# Editing a minibinder against a glutaredoxin family protein

The target is a glutaredoxin family protein from a Solirubrobacterales bacterium.

Target sequence: MAGDESLTVTFLSRPGCHLCEEALAELGAHLRGRRENGLSIEIEEIDIETDDDLHRLYLERIPVIKLGDQIISEIWFEADAFDEALEGLTGEPG

Starting binder: SLQLINFQLFKKRGSAEEIKNKIIEELGDKLEYIEEYEDKGPDYLEIEAYADKKLLIELYKKLRA

Predicted starting complex, target first:
């Protein structure tokens, strides 16, 4: 289980995206509580404007939040969906 | 609750005018504000709308489907 302790949340966005800024703040606040309970989890922000394929795939969908390979939500942060997916990866209830 | 939301849609789905008209038709009196937000380039448009967050997000999902 030690290999599962550091998880990555992928946050797909672009500069100037108002919804992205709001969702990132909500995600960050949500993770603060989880980190206080010992969860090792990091947010990797990906700017879709750096890659034409990412831009084409995600422009209409951002902000996109992924945990592992699973898309948790699009447009907004869905805390309960996030917690459910996290429980599936860690085996710990939220 | 009321929220300002930016719709980012590829221009292949319609002109900014066509998309704005759809949003106006769907929301009617529930729409507080709508404007095309500056030209973002040849491939996509951005429309800024102010209305109930839930209504805007459901409509956005529908428009991009």
């Amino acid at each position: 289980m030690a290999g599962d302790e550091s998880l990555t949340v992928t946050f797909l966005s672009r500069p100037g995206c108002h919804l992205c800024e709001e969702a990132l703040a909500e995600l960050g606040a949500h993770l603060r509580g989880r980190r206080e309970n010992g969860l090792s989890i990091e947010i990797e922000e990906i700017d879709i404007e750096t890659d034409d394929d990412l831009h084409r795939l995600y422009l209409e969908r951002i902000p996109v939040i992924k945990l592992g390979d699973q898309i948790i939500s699009e447009i907004w942060f869905e805390a309960d969906a996030f917690d459910e997916a996290l429980e599936g990866l860690t085996g710990e209830p939220g | 609750s009321l929220q300002l939301i930016n719709f980012q849609l590829f221009k292949k789905r319609g002109s900014a005018e066509e998309i704005k008209n759809k949003i106006i038709e769907e929301l009617g009196d529930k729409l507080e504000y709508i404007e095309e937000y500056e030209d973002k380039g040849p491939d996509y448009l951005e429309i800024e709308a102010y209305a109930d967050k839930k209504l805007l997000i459901e409509l956005y999902k529908k428009l991009r489907a």

The structures and effects on binding described here are all a prediction model's estimates, presumably reasonable but never measured.

1. What does L4K do in the binder's first strand? It ranks about level with the starting design, which remains the reference, meaning the best design so far and the one each edit is made on. L4 has no stable contact with the target, and lysine only grazes target L19, so little appears to be at stake.

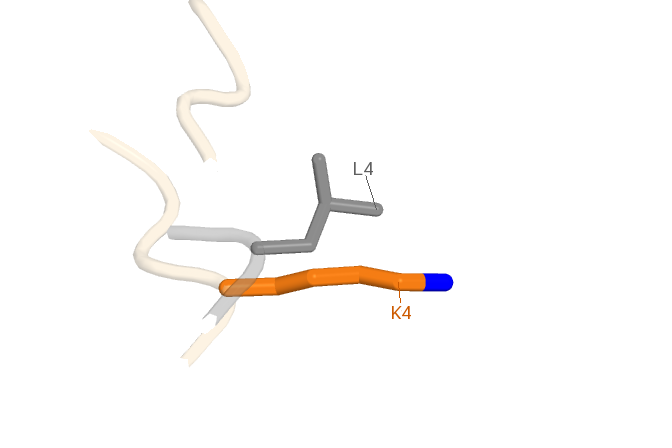
L4K, with no target residue near enough to draw; close-ups show the old side chain in gray, the new one in orange and target residues in blue. Here and below, any dashes link polar atoms that lie close in one sampled model; the description keeps to bonds found in a majority of the models.

2. How does Y60T fare in the binder's second helix? It scores about the same and is not kept. Tyrosine hydrogen-bonds to the backbone of target E60 and rests against target I75, while the shorter threonine does neither. Elsewhere, contacts with target R14 rearrange and binder Q8 gains a hydrogen bond to target H55, which may offset the loss.

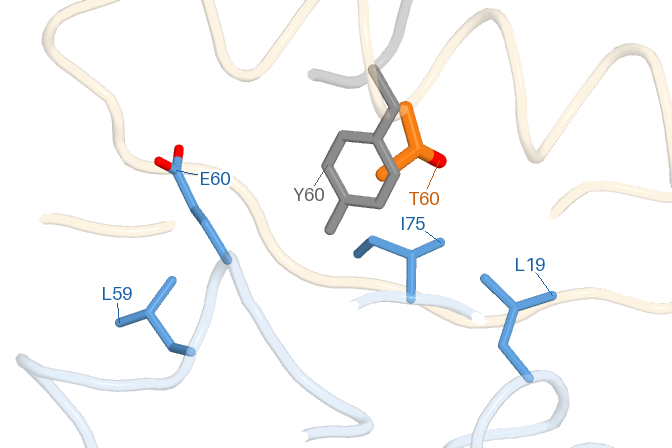
Y60T with target L19, L59, E60 and I75.

3. What about N6H, in the first strand? By the model, this variant is about as likely to bind, so the reference stands. Asparagine only brushes target H18 and L19, whereas histidine settles against H18, and binder D43 gains a hydrogen bond to target H55. Added contacts do not automatically improve a prediction.

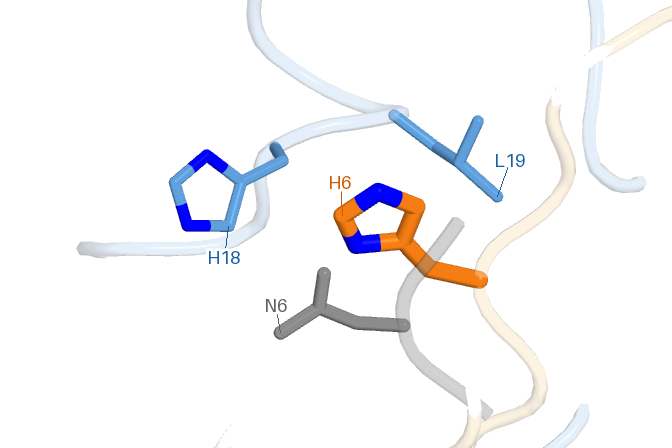
N6H beside target H18 and L19.

4. What follows from R64D, near the end of the second helix? The variant ranks far worse. Arginine forms a salt bridge with target E74, hydrogen-bonds to the backbone of target E60, and lies against target E60, R61 and I75. With aspartate, the model cannot place the binder reliably. A plausible cause is repulsion between the new negative charge and those glutamates.

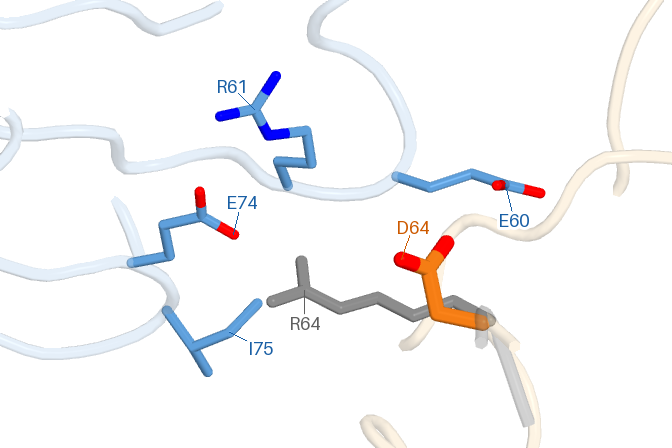
R64D laid onto the reference's pose, with target E60, R61, E74 and I75.

5. And R64W, at the same position? It scores roughly level with the reference and is set aside. Tryptophan holds none of arginine's contacts, but the binder shifts, bringing its L4 against target H18 and letting its N6 hydrogen-bond to the backbone of target G16. Arginine is therefore replaceable, which suggests that aspartate's problem goes beyond lost contacts.

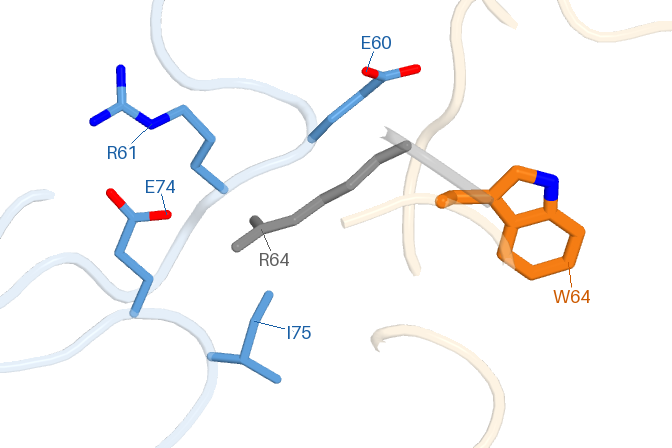
R64W with target E60, R61, E74 and I75.

6. What would you expect of L9R, in the first strand? The model finds it far less likely to bind. Leucine leans on target E60, and although arginine could in principle pair with that glutamate, the variant has no dependable placement. The contacts leave the cause unexplained.

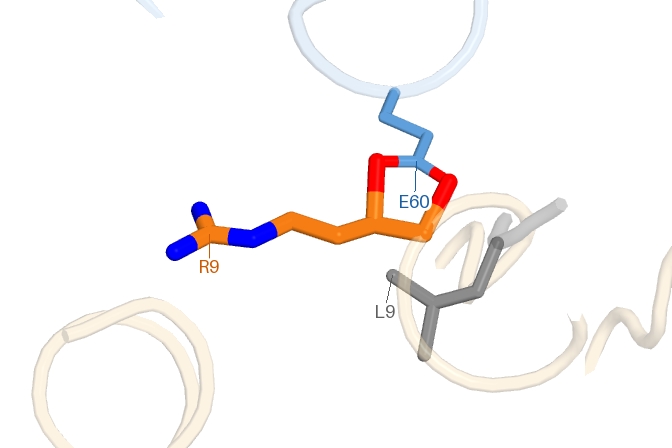
L9R next to target E60.

7. Where does Q8F, one position earlier in the strand, land? It scores above the reference and takes its place. Glutamine offers a hydrogen bond to target R14, while phenylalanine nestles among target R14, C17 and L59. A flat, nonpolar ring probably suits this surface of cysteine, leucine and the hydrocarbon part of arginine. Nearby, binder L4 gains packing and a backbone hydrogen bond with target H18, and binder N6 bonds to the backbone of target G16. Binder E46 loses its salt bridge to target R14, but binder K40 also stops crowding that like charge.

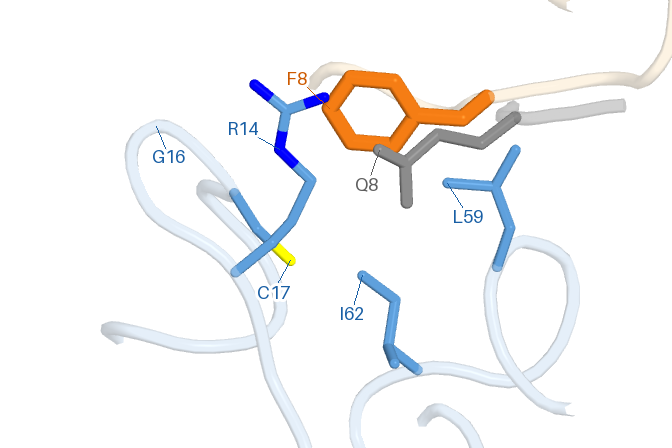
Q8F among target R14, G16, C17, L59 and I62.

8. With Q8F carried forward, what does F8I do? It is predicted to destabilize the complex greatly. Where the ring meets target R14, C17 and L59, isoleucine leaves the model unsure how the binder sits. Being hydrophobic seems insufficient here, and a side chain that branches close to the backbone may have an unsuitable shape.

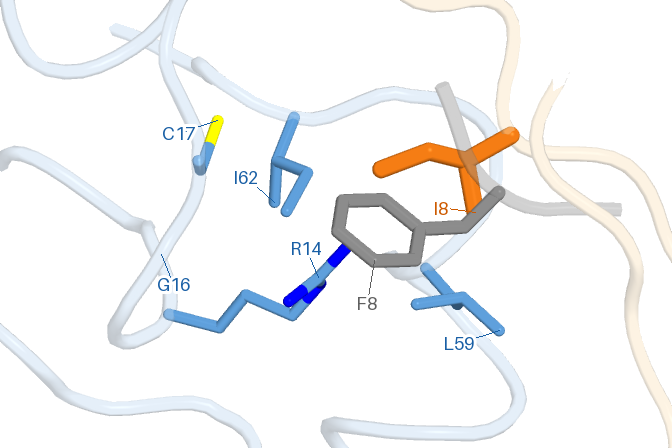
F8I with target R14, G16, C17, L59 and I62.

9. How does F8L compare? It ranks far worse than the reference. Leucine touches target I62 but gives up the ring's contacts with target R14, C17 and L59. Binder L4 and N6 also lose their respective links to target H18 and G16, suggesting that the ring helps seat this stretch of strand.

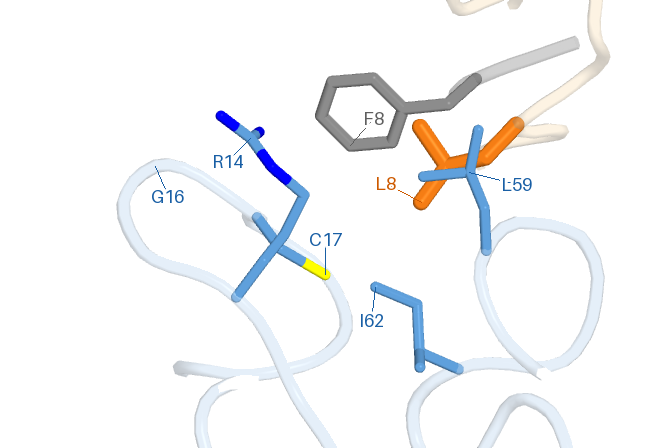
F8L with target R14, G16, C17, L59 and I62.

10. And what of F8Y? The ranking hardly moves, and phenylalanine stays. Tyrosine covers target R14, C17 and L59 and reaches I62 as well, although binder L4 and Y60 each lose a hydrogen bond to the target. Taken together, the variants at position 8 point to the aromatic ring as the useful feature.

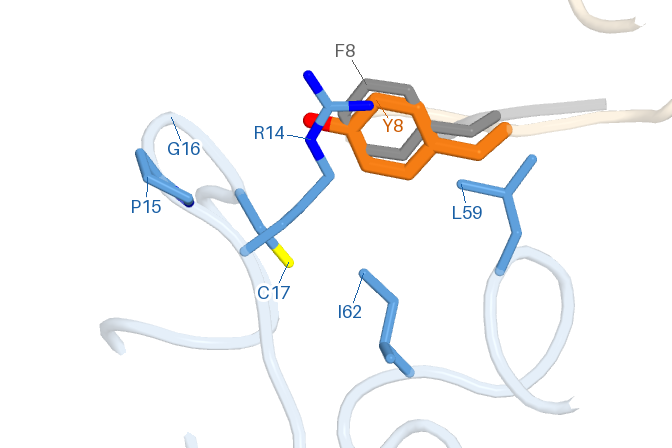
F8Y among target R14, P15, G16, C17, L59 and I62.

11. What happens with K61L, in the binder's second helix? The edit is predicted to stabilize the complex, and this variant becomes the reference. Lysine makes no lasting contact, whereas leucine lies against target W76, with no other contacts gained or lost. The benefit probably comes from covering part of that large ring with a nonpolar side chain.

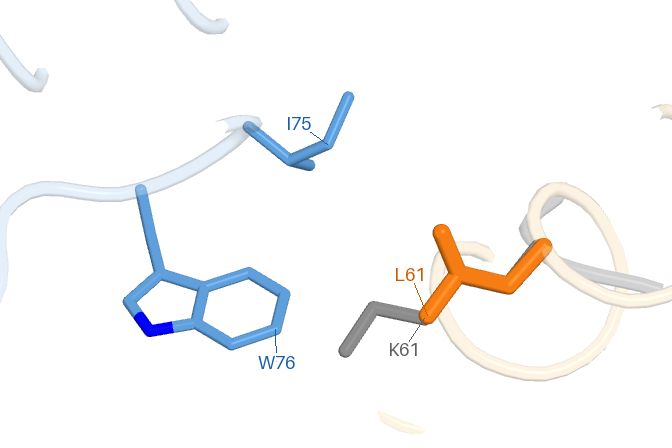
K61L beside target I75 and W76.

12. On a reference now carrying Q8F/K61L, how does F10P fare in the first strand? It scores far below. F10 contacts target R56, L59 and E60, and its backbone hydrogen-bonds to E60. With proline, no trustworthy arrangement emerges. Proline lacks an amide hydrogen and restricts the backbone, so it may disrupt both that bond and the strand.

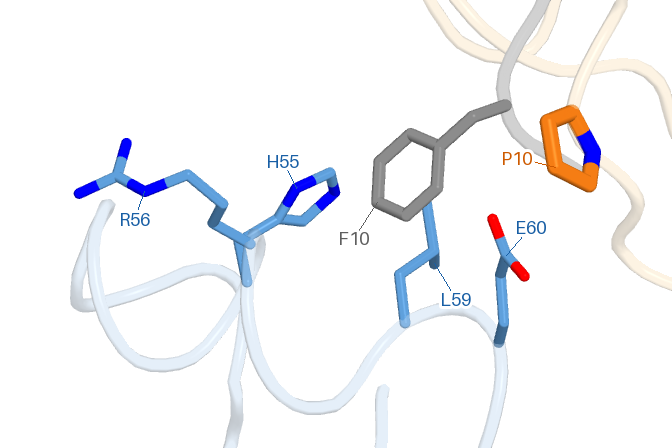
F10P with target H55, R56, L59 and E60.

13. What if the edit is F10I? This variant is also far less likely to bind, by the model. Isoleucine preserves the backbone hydrogen bond and packing with target E60 but no longer reaches target R56 or L59. That bond alone is evidently not enough, though one variant cannot tell us whether the lost contacts or the new shape is responsible.

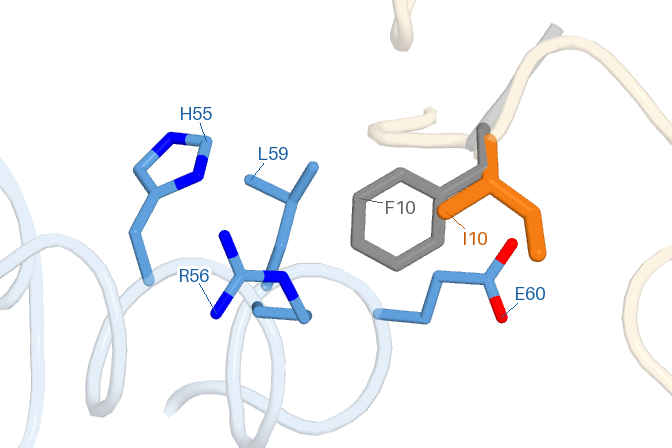
F10I with target H55, R56, L59 and E60.

14. What comes of N6Q, which lengthens a first-strand side chain by one carbon? It ranks far worse. In the current reference, N6 hydrogen-bonds to the backbones of target G16 and H18, rests against H18, and bonds to H18 through its own backbone. Glutamine keeps all but that last interaction, and binder L4 stops packing against target H18. The extra length may push the strand away from the target, though the penalty is large for such a modest change in contacts.

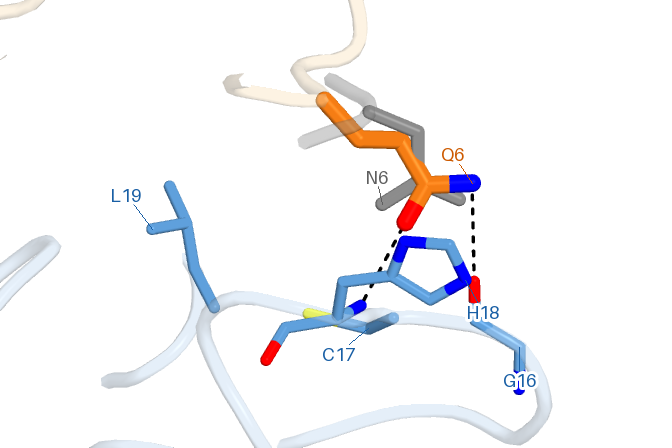
N6Q near target G16, C17, H18 and L19.

15. Returning to position 10, where does F10K fall? It scores about even with the reference and is not adopted. Like isoleucine, lysine keeps the interactions with target E60 and loses those with R56 and L59, so that loss alone cannot explain isoleucine's result. An unbranched, flexible chain may fit more easily, and its positive charge may suit E60. Binder D39 also gains a salt bridge to target R14 and a hydrogen bond to target H55, which could compensate, although it approaches the like charge of target E49.

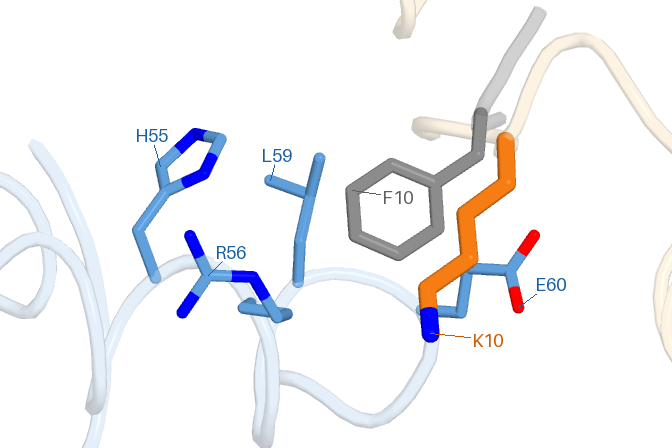
F10K with target H55, R56, L59 and E60.

16. What does F8L do now that K61L is present? It ranks worse, though by less than before. Leucine this time contacts target R14, L59 and I62 but misses C17, which the ring also covers, and binder Q3 loses its hydrogen bond to target E22. The size of the penalty seems to depend on the rest of the binder, while the preference for a ring holds in both settings.

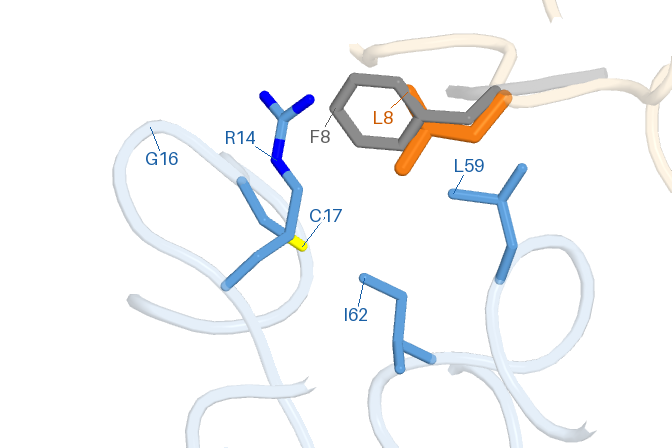
F8L in the binder carrying K61L, with target R14, G16, C17, L59 and I62.

17. How does Y44R turn out, in the binder's third strand? It scores below the reference. Tyrosine hydrogen-bonds to target R14 and lies across target H55 and L59. Arginine touches and hydrogen-bonds to H55 but lets go of the others. New contacts elsewhere, including a salt bridge from binder E46 to target R14, do not make up the difference. The ring probably suits L59 better than a charged chain does.

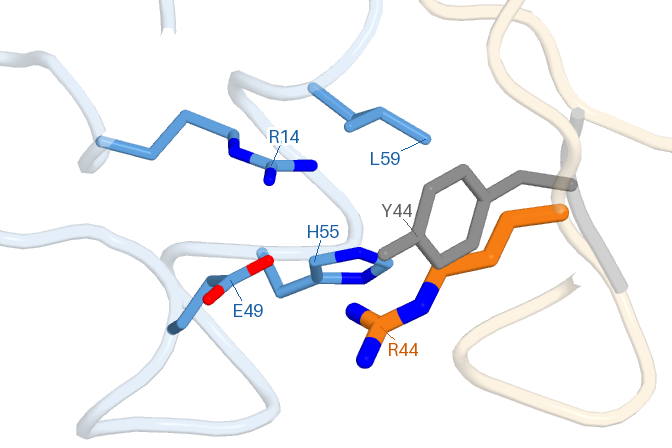
Y44R with target R14, E49, H55 and L59.

The best design overall carries Q8F/K61L. It ranks far better than the start, and the model has moderate confidence in its interface.

Final binder: SLQLINFFLFKKRGSAEEIKNKIIEELGDKLEYIEEYEDKGPDYLEIEAYADKKLLIELYLKLRA

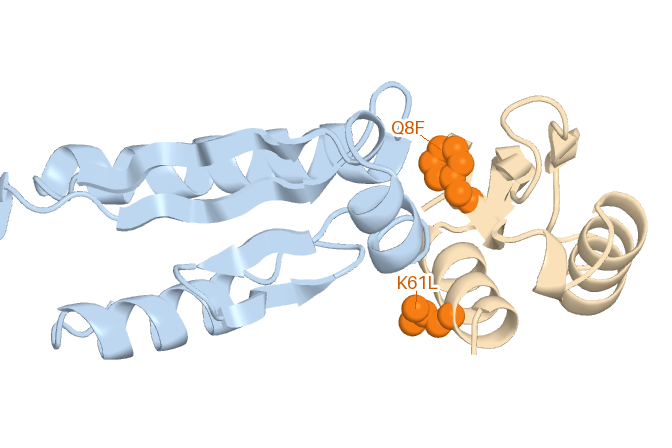
The whole final complex, with the target in pale blue, the binder in pale orange and the side chains changed by Q8F/K61L as orange spheres.

So what does this target want from a binder? The predictions favor an aromatic ring at binder position 8, phenylalanine or tyrosine, against target R14, C17, L59 and I62, and a nonpolar side chain such as leucine at position 61 against target W76. They also favor keeping asparagine at 6 beside target G16 and H18, leucine at 9, and tyrosine at 44 across target H55 and L59. Position 10 bonds to target E60 through its backbone and accepts phenylalanine or lysine. Binder positions 4, 60 and 64 have some latitude, at least in the starting design, where histidine at 6 is also tolerated. The predictions argue against glutamine at 6, leucine or isoleucine at 8, arginine at 9 or 44, proline or isoleucine at 10, and aspartate at 64, where it would face target E60 and E74.